Q: The target is a bacterial DUF4258 domain-containing protein: MKVTRYFEATRQRPDRSAIQDEWIQRVVRHPTAEVVQSDGRIRRWAPIVEAEGRYLRVVLLDDGETVHNAFFDRGFTP

The starting binder is an antibody Fv: VH: QITLKESGPTLVKPTQTLTLTCTVSGFSLTSYEVHWIRQPPGKALEWLGVIFGGGVTFYNAAFMSRLTITKDNSKNQVVLTMNNMDPVDTATYYCARFNFWINALDYWGQGTLVTVSS VL: DIQMTQSPSSLSASVGDRVTITCKASQDIGNLLAWYQQKPGKAPKLLIYDASRRYTGVPDRFSGSGYGTDFTFTISSLQPEDIATYFCQQNDEPPLTFGQGTKLEIK

Here is the predicted structure of the unmutated complex.
Amino acid sequence: MKVTRYFEATRQRPDRSAIQDEWIQRVVRHPTAEVVQSDGRIRRWAPIVEAEGRYLRVVLLDDGETVHNAFFDRGFTP
Amino acid sequence: QITLKESGPTLVKPTQTLTLTCTVSGFSLTSYEVHWIRQPPGKALEWLGVIFGGGVTFYNAAFMSRLTITKDNSKNQVVLTMNNMDPVDTATYYCARFNFWINALDYWGQGTLVTVSS
Amino acid sequence: DIQMTQSPSSLSASVGDRVTITCKASQDIGNLLAWYQQKPGKAPKLLIYDASRRYTGVPDRFSGSGYGTDFTFTISSLQPEDIATYFCQQNDEPPLTFGQGTKLEIK
């Protein structure tokens, strides 16, 4: 899984350290929602059954594969 | 009780290096990241950079060539170093804690005004 | 970088008035937006996090709303102690960026 330096740093936060790479890859491959940002970055969401169905938001660079950010988005409504 | 306090010189001459120390209490620098923000008189806040609990740093691209953030976890100190100061760098400098549970800067130091003039 | 455009830049209102300030992000930031109050000569204080949640000890008259790019901050009934400058700030990605501020004065 390709990641940015920012993703590696923020992953150390306690609220994000429990997010598994498998969940991120699942969101990348099988999103239930997607938005392309004005700068070409891509946001994808999917519910994570292992995390009580919470929606995981993943931000990808414009190459569609490098993960820049991942966190549970409390404000997202499908 | 969570506190942050900036200390260092309040007057520097152009081309000199500024060193400011943020002394923290009530939380661990190994767990919480600390940000540096400045505010020129009468102007908007400008984010300078961050040091994460693990020691990784990110800087605002506008300043990264002359900006260094370091820390000493055992002394509860975060240090900002900014080289080649110019009168346009006159500002109040703040350190602040990022609270990752709420995604916001929840505690700020009182700030220190740094004036850059000959 | 994510630009935060805040409106209005200044505002004058009477005690008891409803005050509304808006903030627009240059790209979708979800709910990763905070509002701060800054009184003259003082550091900013956090009022609202996650776009709409009041920080501990913040009076009920302060509220926020929005998701994505358009956000609103409201003081439901302005009090004399609310004289300050108010800033929005995005927490989605670095550099963390602030709105230019709204200076609130009381008539």
């Amino acid at each position: 899984m390709k990641v940015t330096r920012y993703f590696e740093a923020t992953r150390q936060r306690p609220d994000r350290s429990a997010i598994q790479d498998e969940w991120i890859q699942r969101v990348v491959r099988h999103p239930t929602a997607e938005v392309v940002q004005s700068d070409g970055r891509i946001r994808r969401w999917a519910p994570i059954v292992e995390a009580e169905g919470r929606y995981l938001r993943v931000v990808l660079l414009d190459d569609g594969e490098t993960v820049h950010n991942a966190f549970f988005d409390r404000g997202f409504t499908p | 009780q969570i506190t942050l306090k900036e200390s260092g010189p309040t007057l520097v001459k152009p081309t000199q290096t500024l060193t400011l120390t943020c002394t923290v209490s009530g939380f661990s620098l190994t767990s919480y990241e600390v940000h540096w923000i400045r505010q020129p008189p009468g102007k908007a806040l400008e984010w300078l950079g961050v040091i994460f609990g693990g020691g990784v740093t990110f800087y605002n691209a506008a300043f990264m060539s002359r900006l260094t953030i370091t820390k000493d976890n055992s002394k509860n100190q975060v240090v900002l170093t900014m080289n080649n100061m110019d009168p346009v760098d006159t500002a109040t400098y703040y350190c602040a804690r990022f609270n990752f549970w709420i995604n916001a800067l929840d505690y700020w130091g009182q700030g220190t005004l740094v004036t850059v003039s000959s | 970088d994510i630009q935060m455009t805040q409106s209005p830049s200044s505002l004058s209102a009477s005690v008891g008035d409803r005050v509304t300030i808006t903030c627009k992000a240059s790209q979708d930031i979800g709910n990763l937006l905070a509002w701060y109050q800054q009184k003259p000569g003082k550091a900013p204080k956090l009022l609202i996090y996650d776009a709409s949640r009041r920080y501990t000890g913040v009076p009920d008259r302060f509220s926020g709303s929005g998701y994505g790019t358009d956000f609103t901050f409201t003081i439901s009934s302005l009090q004399p102690e609310d004289i300050a400058t108010y800033f929005c700030q995005q927490n989605d990605e670095p550099p963390l960026t602030f709105g230019q501020g709204t200076k609130l004065e009381i008539k």

Where do they meet?

A: At an arginine-rich site. H: and L: mark the binder's heavy and light chains, each numbered sequentially; target residues have no prefix. Heavy-chain aromatics cover the target from Arg5 to Asp15, while light-chain carboxylates pair with Arg41, Arg43, Arg57 and Arg74. All structures and binding outcomes here are predicted, not measured.

Q: What comes of H:p.Phe58Gly, L:p.Asp28Asn, L:p.Asn31Gln and L:p.Asp92Lys?

A: The calculation strongly disfavors this mutant against the parent, the best design so far. No reliable pose emerges. The edits remove a CDR-H2 ring lying on Arg5, Tyr6 and Ala9, plus the charges paired with Arg43 and Arg57, all plausible costs.

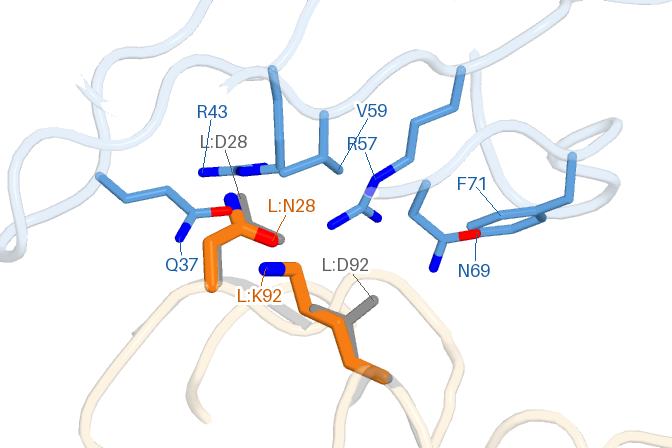
L:p.Asp92Lys and L:p.Asp28Asn on the parent's pose near Arg43 and Arg57, with old side chains gray, new ones orange and target residues blue. Here and below, any dashes link polar atoms that lie close in one sampled model; a bond that most other predictions lack is treated as absent in the text.

Q: And H:p.Glu33Thr, H:p.Phe98His, H:p.Phe100Val and L:p.Asp50Leu?

A: They are expected to reduce affinity sharply. The mutant cannot be placed with confidence, perhaps because it gives up salt bridges to Arg13 and Arg74 while altering two CDR-H3 residues that cushion Arg13.

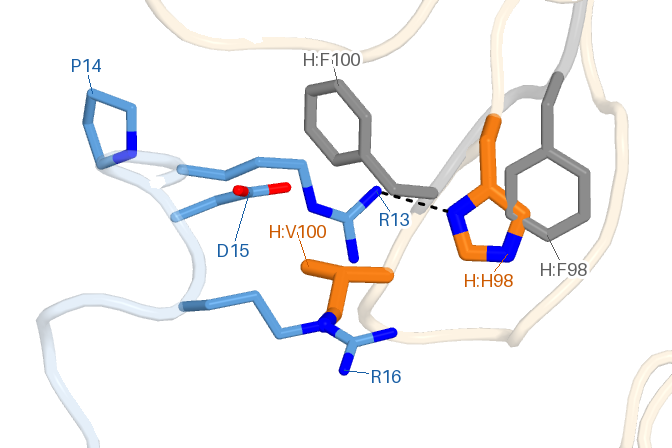
H:p.Phe100Val and H:p.Phe98His beside Arg13, Pro14 and Asp15.

Q: What about H:p.Phe98Tyr, H:p.Asn103Gln, L:p.Leu32Pro and L:p.Leu33Val?

A: Predicted affinity is about level, so the parent stays. H:Tyr98 preserves the ring against Arg13. In CDR-L1, L:Pro32 gives up leucine's contact with Phe71, while the L:Ile29 backbone gains a hydrogen bond to Arg57.

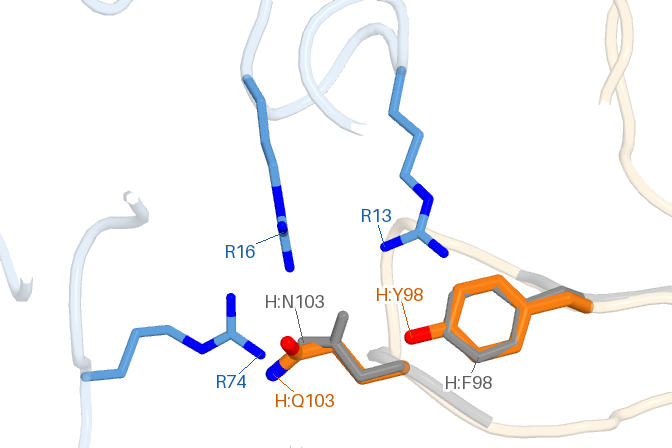
H:p.Asn103Gln and H:p.Phe98Tyr with Arg13, Arg16 and Arg74.

Q: How do H:p.Gly53Gln and H:p.Asn103Gln fare?

A: The pair is favored by the calculation and carried forward. In CDR-H3, H:Gln103 hydrogen-bonds to Arg16, which the shorter asparagine only grazes. H:Gln53 brushes Gln12 and Arg13, and H:Val56 leaves Ala9. The extra reach may help, but H:Gln103 makes no such bond in the previous mutant, so neither edit earns sole credit.

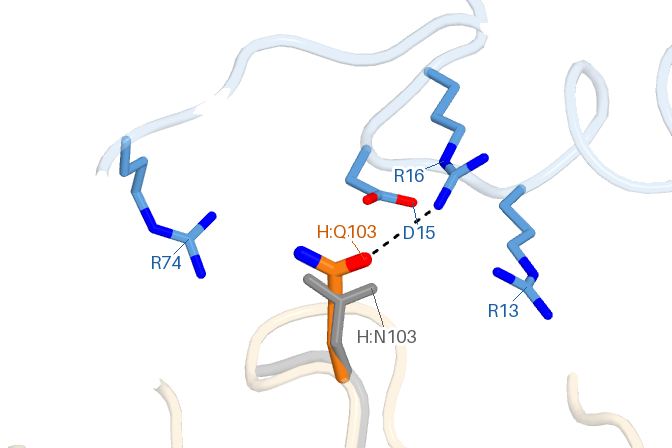
H:p.Asn103Gln among Arg13, Asp15, Arg16 and Arg74.

Q: And H:p.Phe98Thr, H:p.Leu105Phe, L:p.Ile29Asn and L:p.Asn91Tyr?

A: This set is expected to reduce affinity. H:Thr98 loses the ring's contact with Arg13, a likely cost. L:Asn29 only skims the target, and the other two positions still make no lasting contact.

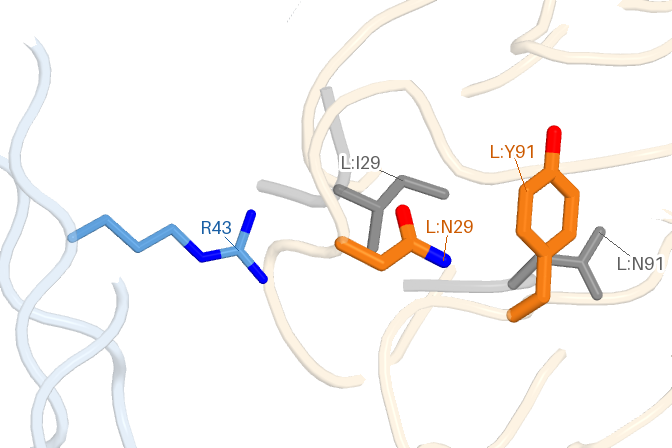
L:p.Ile29Asn and L:p.Asn91Tyr, shown with Arg43.

Q: What of H:p.Phe98Tyr, L:p.Ile29Asn, L:p.Leu33Val and L:p.Pro95Gln?

A: They are expected to enhance affinity, and this mutant becomes the parent. H:Tyr98 stays against Arg13, and L:Asn29 now hydrogen-bonds to Arg57 through both backbone and side chain. L:Val33 and L:Gln95 stay off the target. H:Phe52 adds contacts with Tyr6 and Arg13, though L:Asp92 loses its salt bridges. Since L:Asn29 also appears in the preceding mutant, context seems to matter.

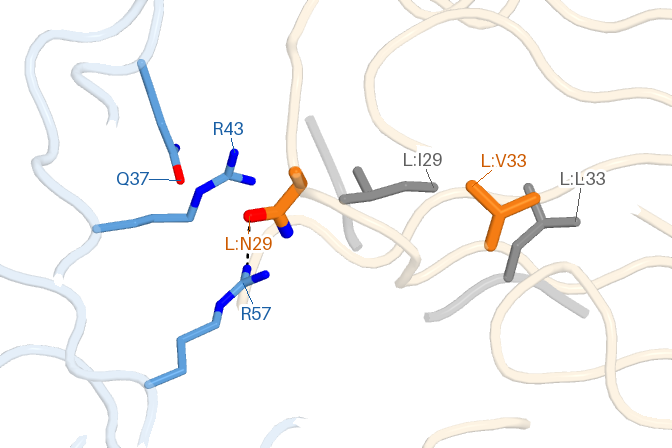
L:p.Ile29Asn and L:p.Leu33Val with Gln37, Arg43 and Arg57.

Q: What follows from H:p.Gly54Phe, H:p.Phe58Tyr, H:p.Ile102Val and L:p.Glu93Asp?

A: The calculation strongly disfavors them. H:Phe54 rests on Gln12 but lacks glycine's backbone bond to it. H:Tyr58 gains a bond to Tyr6 but leaves Ala9, and the shorter L:Asp93 in CDR-L3 loses a backbone bond to Arg41. Small mismatches may add up.

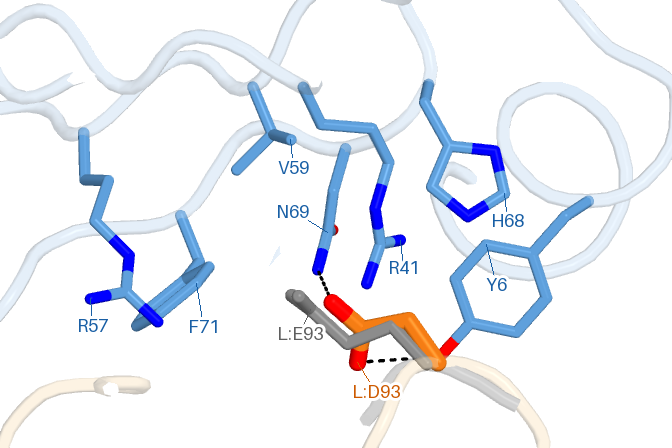
L:p.Glu93Asp near Tyr6, Arg41, His68 and Asn69.

Q: And H:p.Gln53Ser with H:p.Val56Glu?

A: Expected affinity hardly moves, and neither is kept. H:Ser53 remains marginal, and H:Glu56 leans on Ala9 as valine does, suggesting some tolerance at these CDR-H2 positions.

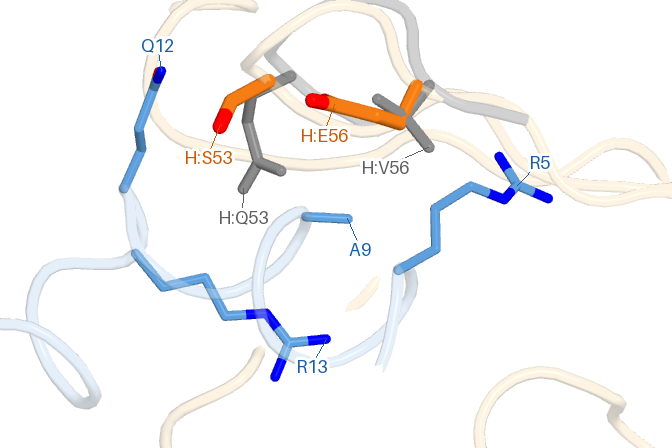
H:p.Val56Glu and H:p.Gln53Ser near Arg5, Ala9 and Gln12.

Q: How about H:p.Glu33Trp, H:p.Phe58Ile, L:p.Asp28Gln and L:p.Gly30Leu?

A: These are expected to reduce affinity greatly. The edited acids no longer bridge to Arg13 and Arg43, and H:Ile58 loses the helix. H:Trp33 meets Thr10 and Arg13, and L:Leu30 reaches Phe71, but this nonpolar contact apparently cannot compensate.

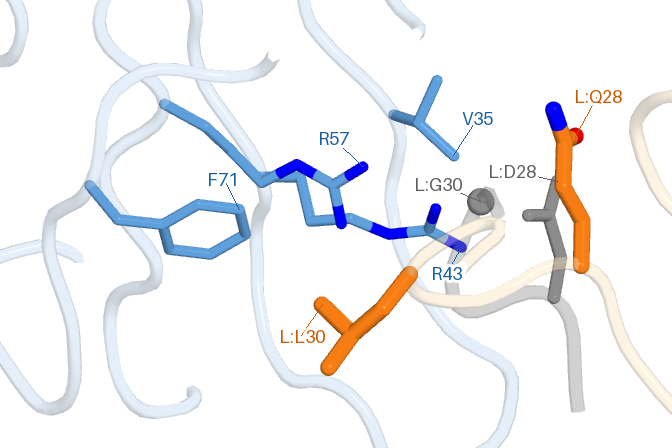
L:p.Asp28Gln and L:p.Gly30Leu with Arg43, Arg57 and Phe71.

Q: What do H:p.Gln53Tyr, H:p.Thr57Gln, H:p.Tyr98Glu and L:p.Pro94Trp do?

A: They are heavily disfavored by the calculation. H:Tyr53 adds hydrogen bonds to the target backbone, while H:Gln57 and L:Trp94 keep the existing contacts. H:Glu98, however, loses Arg13 despite its complementary charge, suggesting that a ring suits this position better.

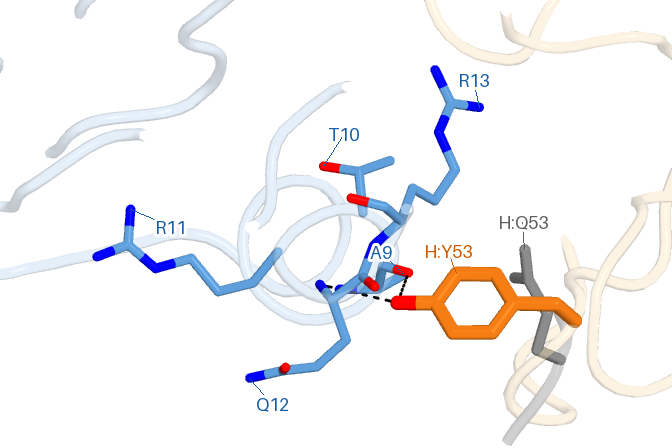
H:p.Gln53Tyr beside Ala9, Gln12 and Arg13.

Q: And H:p.Gln53Leu with H:p.Thr57Trp?

A: The calculation has no clear preference, so the parent stands. H:Leu53 settles against Gln12 and Arg13, while H:Tyr98 loses Arg13. H:Trp57 keeps the bond to Arg5, which uses the binder's backbone and so may tolerate different side chains.

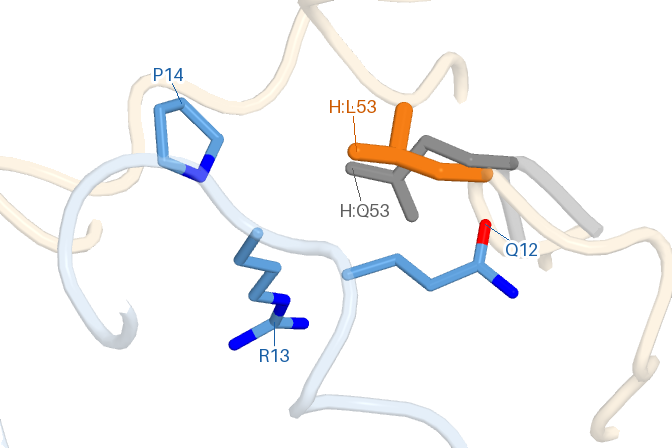
H:p.Gln53Leu beside Gln12, Arg13 and Pro14.

Q: What about H:p.Glu33Arg, H:p.Gly54Asn, H:p.Phe100Val and L:p.Asp92Tyr?

A: This mutant is strongly disfavored by the calculation, and its pose shifts. Charge reversal in CDR-H1 removes the Arg13 salt bridge, H:Asn54 loses the backbone bond to Gln12, and the small H:Val100 no longer covers Arg13 to Asp15. New L:Tyr92 contacts, including Gln37, Arg57 and Phe71, seem insufficient to offset this.

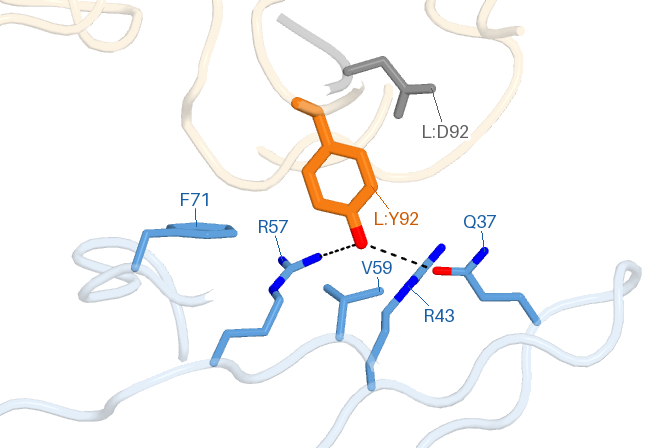
L:p.Asp92Tyr near Gln37, Arg57 and Phe71, with the parent laid onto the mutant's pose.

Q: And H:p.Phe58Ser, H:p.Phe100Ile, H:p.Ile102Pro and L:p.Leu32Ile?

A: They are expected to reduce affinity steeply, with no dependable pose. Removing the rings over Tyr6 and Pro14 is a plausible cause, though proline could also distort CDR-H3.

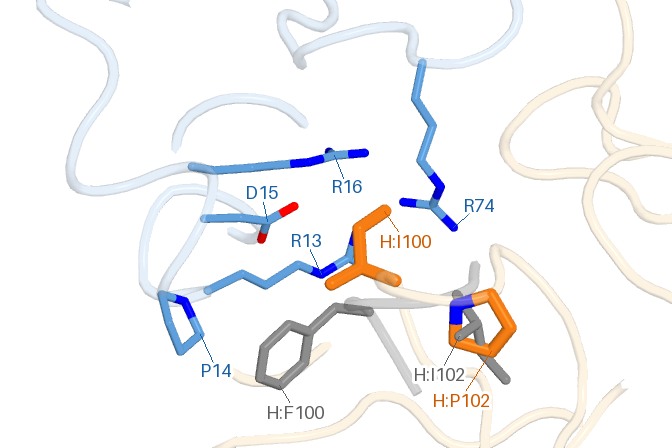
H:p.Phe100Ile and H:p.Ile102Pro with Arg13, Pro14 and Arg74.

Q: How do H:p.Gln53Gly, H:p.Tyr98Phe, H:p.Phe100His and L:p.Ala51Thr compare?

A: Predicted affinity is essentially unchanged, and the parent remains. H:Phe98 holds Arg13 and H:His100 still covers Arg13 to Asp15, so other flat rings appear acceptable. H:Gly53 and L:Thr51 have little or no contact.

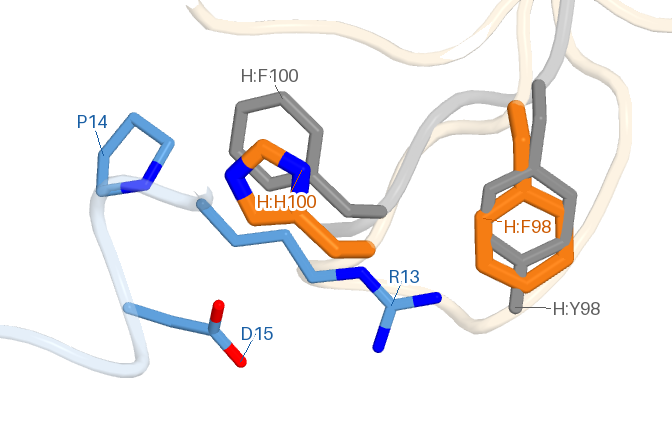
H:p.Phe100His and H:p.Tyr98Phe beside Arg13, Pro14 and Asp15.

Q: What of H:p.Ala104Pro, L:p.Leu32Pro, L:p.Ala51Asn and L:p.Asn91Glu?

A: The calculation favors them, and all four pass into the parent. None of the new residues steadily touches the target, and L:Pro32 gives up Phe71, so their own contacts do not explain the gain. Loop shape may: L:Gln27 gains hydrogen bonds to Ser38 and Asp39, and the L:Gly30 backbone bonds to Arg57 as the L:Asn29 side chain lets go.

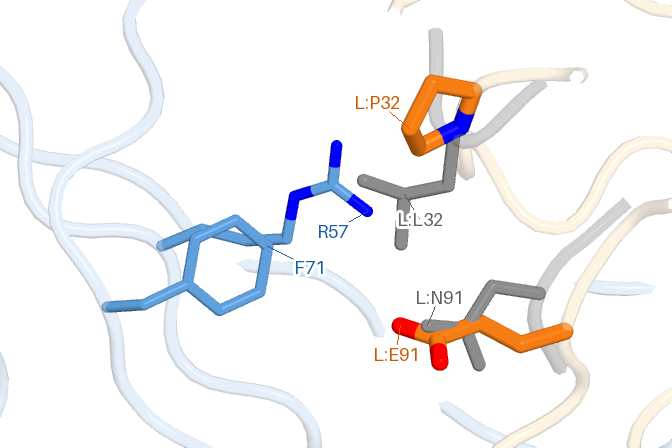
L:p.Leu32Pro and L:p.Asn91Glu with Arg57 and Phe71.

Q: And H:p.Phe52Val, H:p.Phe58Leu, L:p.Gly30Gln and L:p.Pro94Val?

A: These are expected to reduce affinity substantially. H:Val52 retains only Ala9 and H:Leu58 only Tyr6, so aliphatic residues seem to cover the helix poorly. Both light-chain positions keep their contacts, with L:Gln30 adding Trp45.

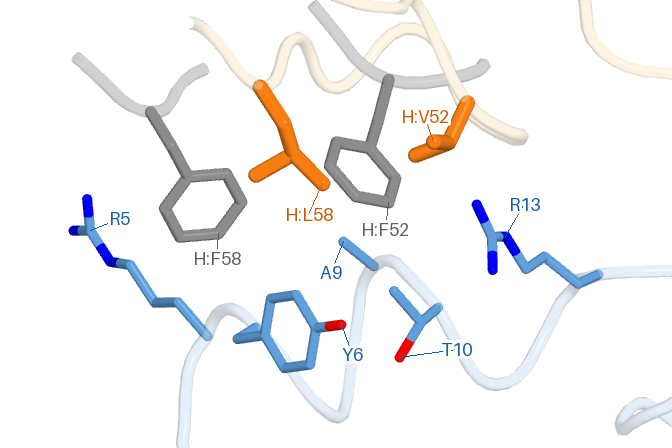
H:p.Phe52Val and H:p.Phe58Leu near Arg5, Tyr6, Ala9 and Thr10.

Q: What happens with H:p.Glu33Tyr, H:p.Gln53Tyr, H:p.Phe100His and L:p.Asp28Tyr?

A: The calculation disfavors them by a wide margin. H:Tyr33 touches Arg13 without pairing charges, and L:Tyr28 abandons Arg43 for the area around Trp45 and Phe76. H:Tyr53 stays peripheral and H:His100 loses Asp15. As that histidine is tolerated earlier, the missing salt bridges are likelier causes.

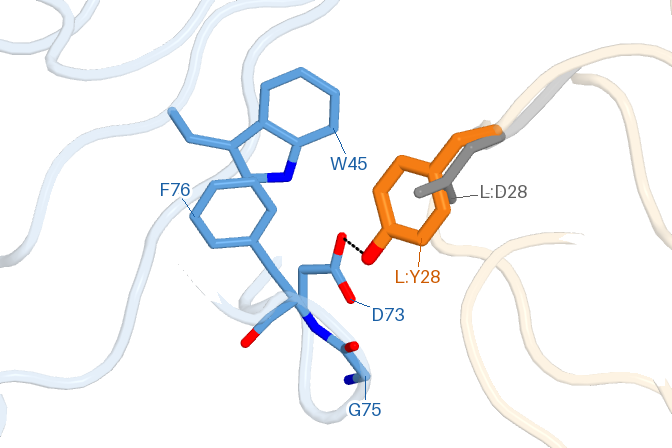
L:p.Asp28Tyr near Trp45, Asp73 and Phe76, with the parent laid onto the mutant's pose.

Q: And H:p.Ser31Asn, H:p.Phe52Ile, H:p.Ile102Thr and L:p.Glu93Arg?

A: They are expected to reduce affinity sharply. H:Ile52 loses Tyr6 and Thr10, while L:Arg93 forfeits the Arg41 salt bridge and sits near Arg16, probably repelling it. The other two positions have little contact before or after.

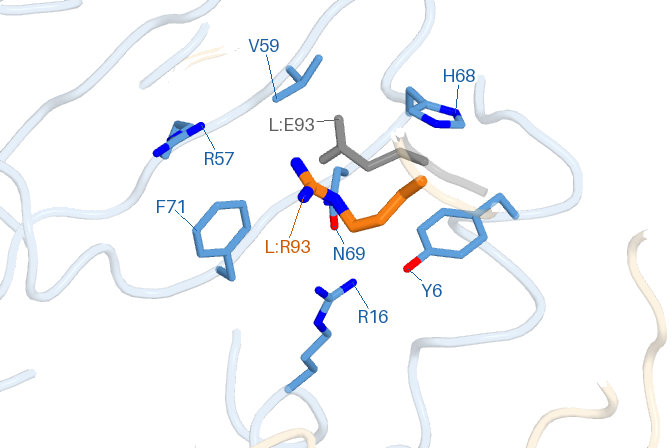
L:p.Glu93Arg near Tyr6, Arg16 and His68.

Q: Which design is best overall?

A: The current parent, which the calculation strongly favors over the start. It carries H:p.Gly53Gln, H:p.Phe98Tyr, H:p.Asn103Gln, H:p.Ala104Pro, L:p.Ile29Asn, L:p.Leu32Pro, L:p.Leu33Val, L:p.Ala51Asn, L:p.Asn91Glu and L:p.Pro95Gln.

Its sequence is: VH: QITLKESGPTLVKPTQTLTLTCTVSGFSLTSYEVHWIRQPPGKALEWLGVIFQGGVTFYNAAFMSRLTITKDNSKNQVVLTMNNMDPVDTATYYCARYNFWIQPLDYWGQGTLVTVSS VL: DIQMTQSPSSLSASVGDRVTITCKASQDNGNPVAWYQQKPGKAPKLLIYDNSRRYTGVPDRFSGSGYGTDFTFTISSLQPEDIATYFCQQEDEPQLTFGQGTKLEIK

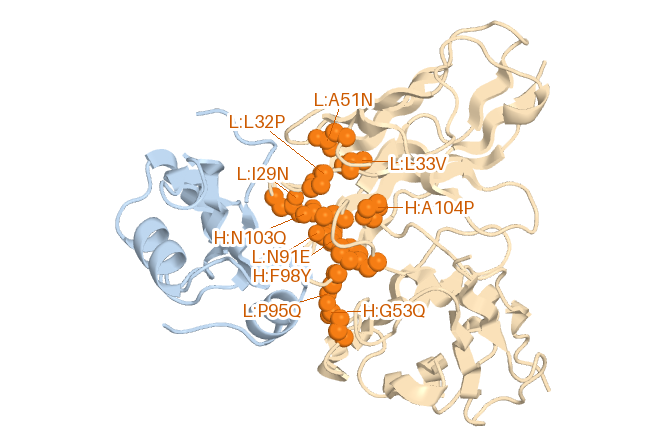
The final complex, with the target pale blue, the binder pale orange and side chains that differ from the start as orange spheres.

Q: What does this target want from a binder?

A: The predictions favor rings over its helical region: H:Phe52 and H:Phe58 on Tyr6 and Ala9, phenylalanine or tyrosine at H:98 against Arg13, and phenylalanine or histidine at H:100 over Pro14. They also favor acids facing arginines: H:Glu33 with Arg13, L:Asp28 with Arg43, L:Asp50 with Arg74, and L:Asp92 and L:Glu93 with Arg41. CDR-L1 adds hydrogen bonds to Ser38, Asp39 and Arg57, while H:53, H:56 and H:57 appear more permissive.

Because the edits come in groups, these preferences are inferences. The predictions argue against replacing the rings with small or aliphatic residues, and against neutralizing or reversing the acids, even when the replacement makes new contacts.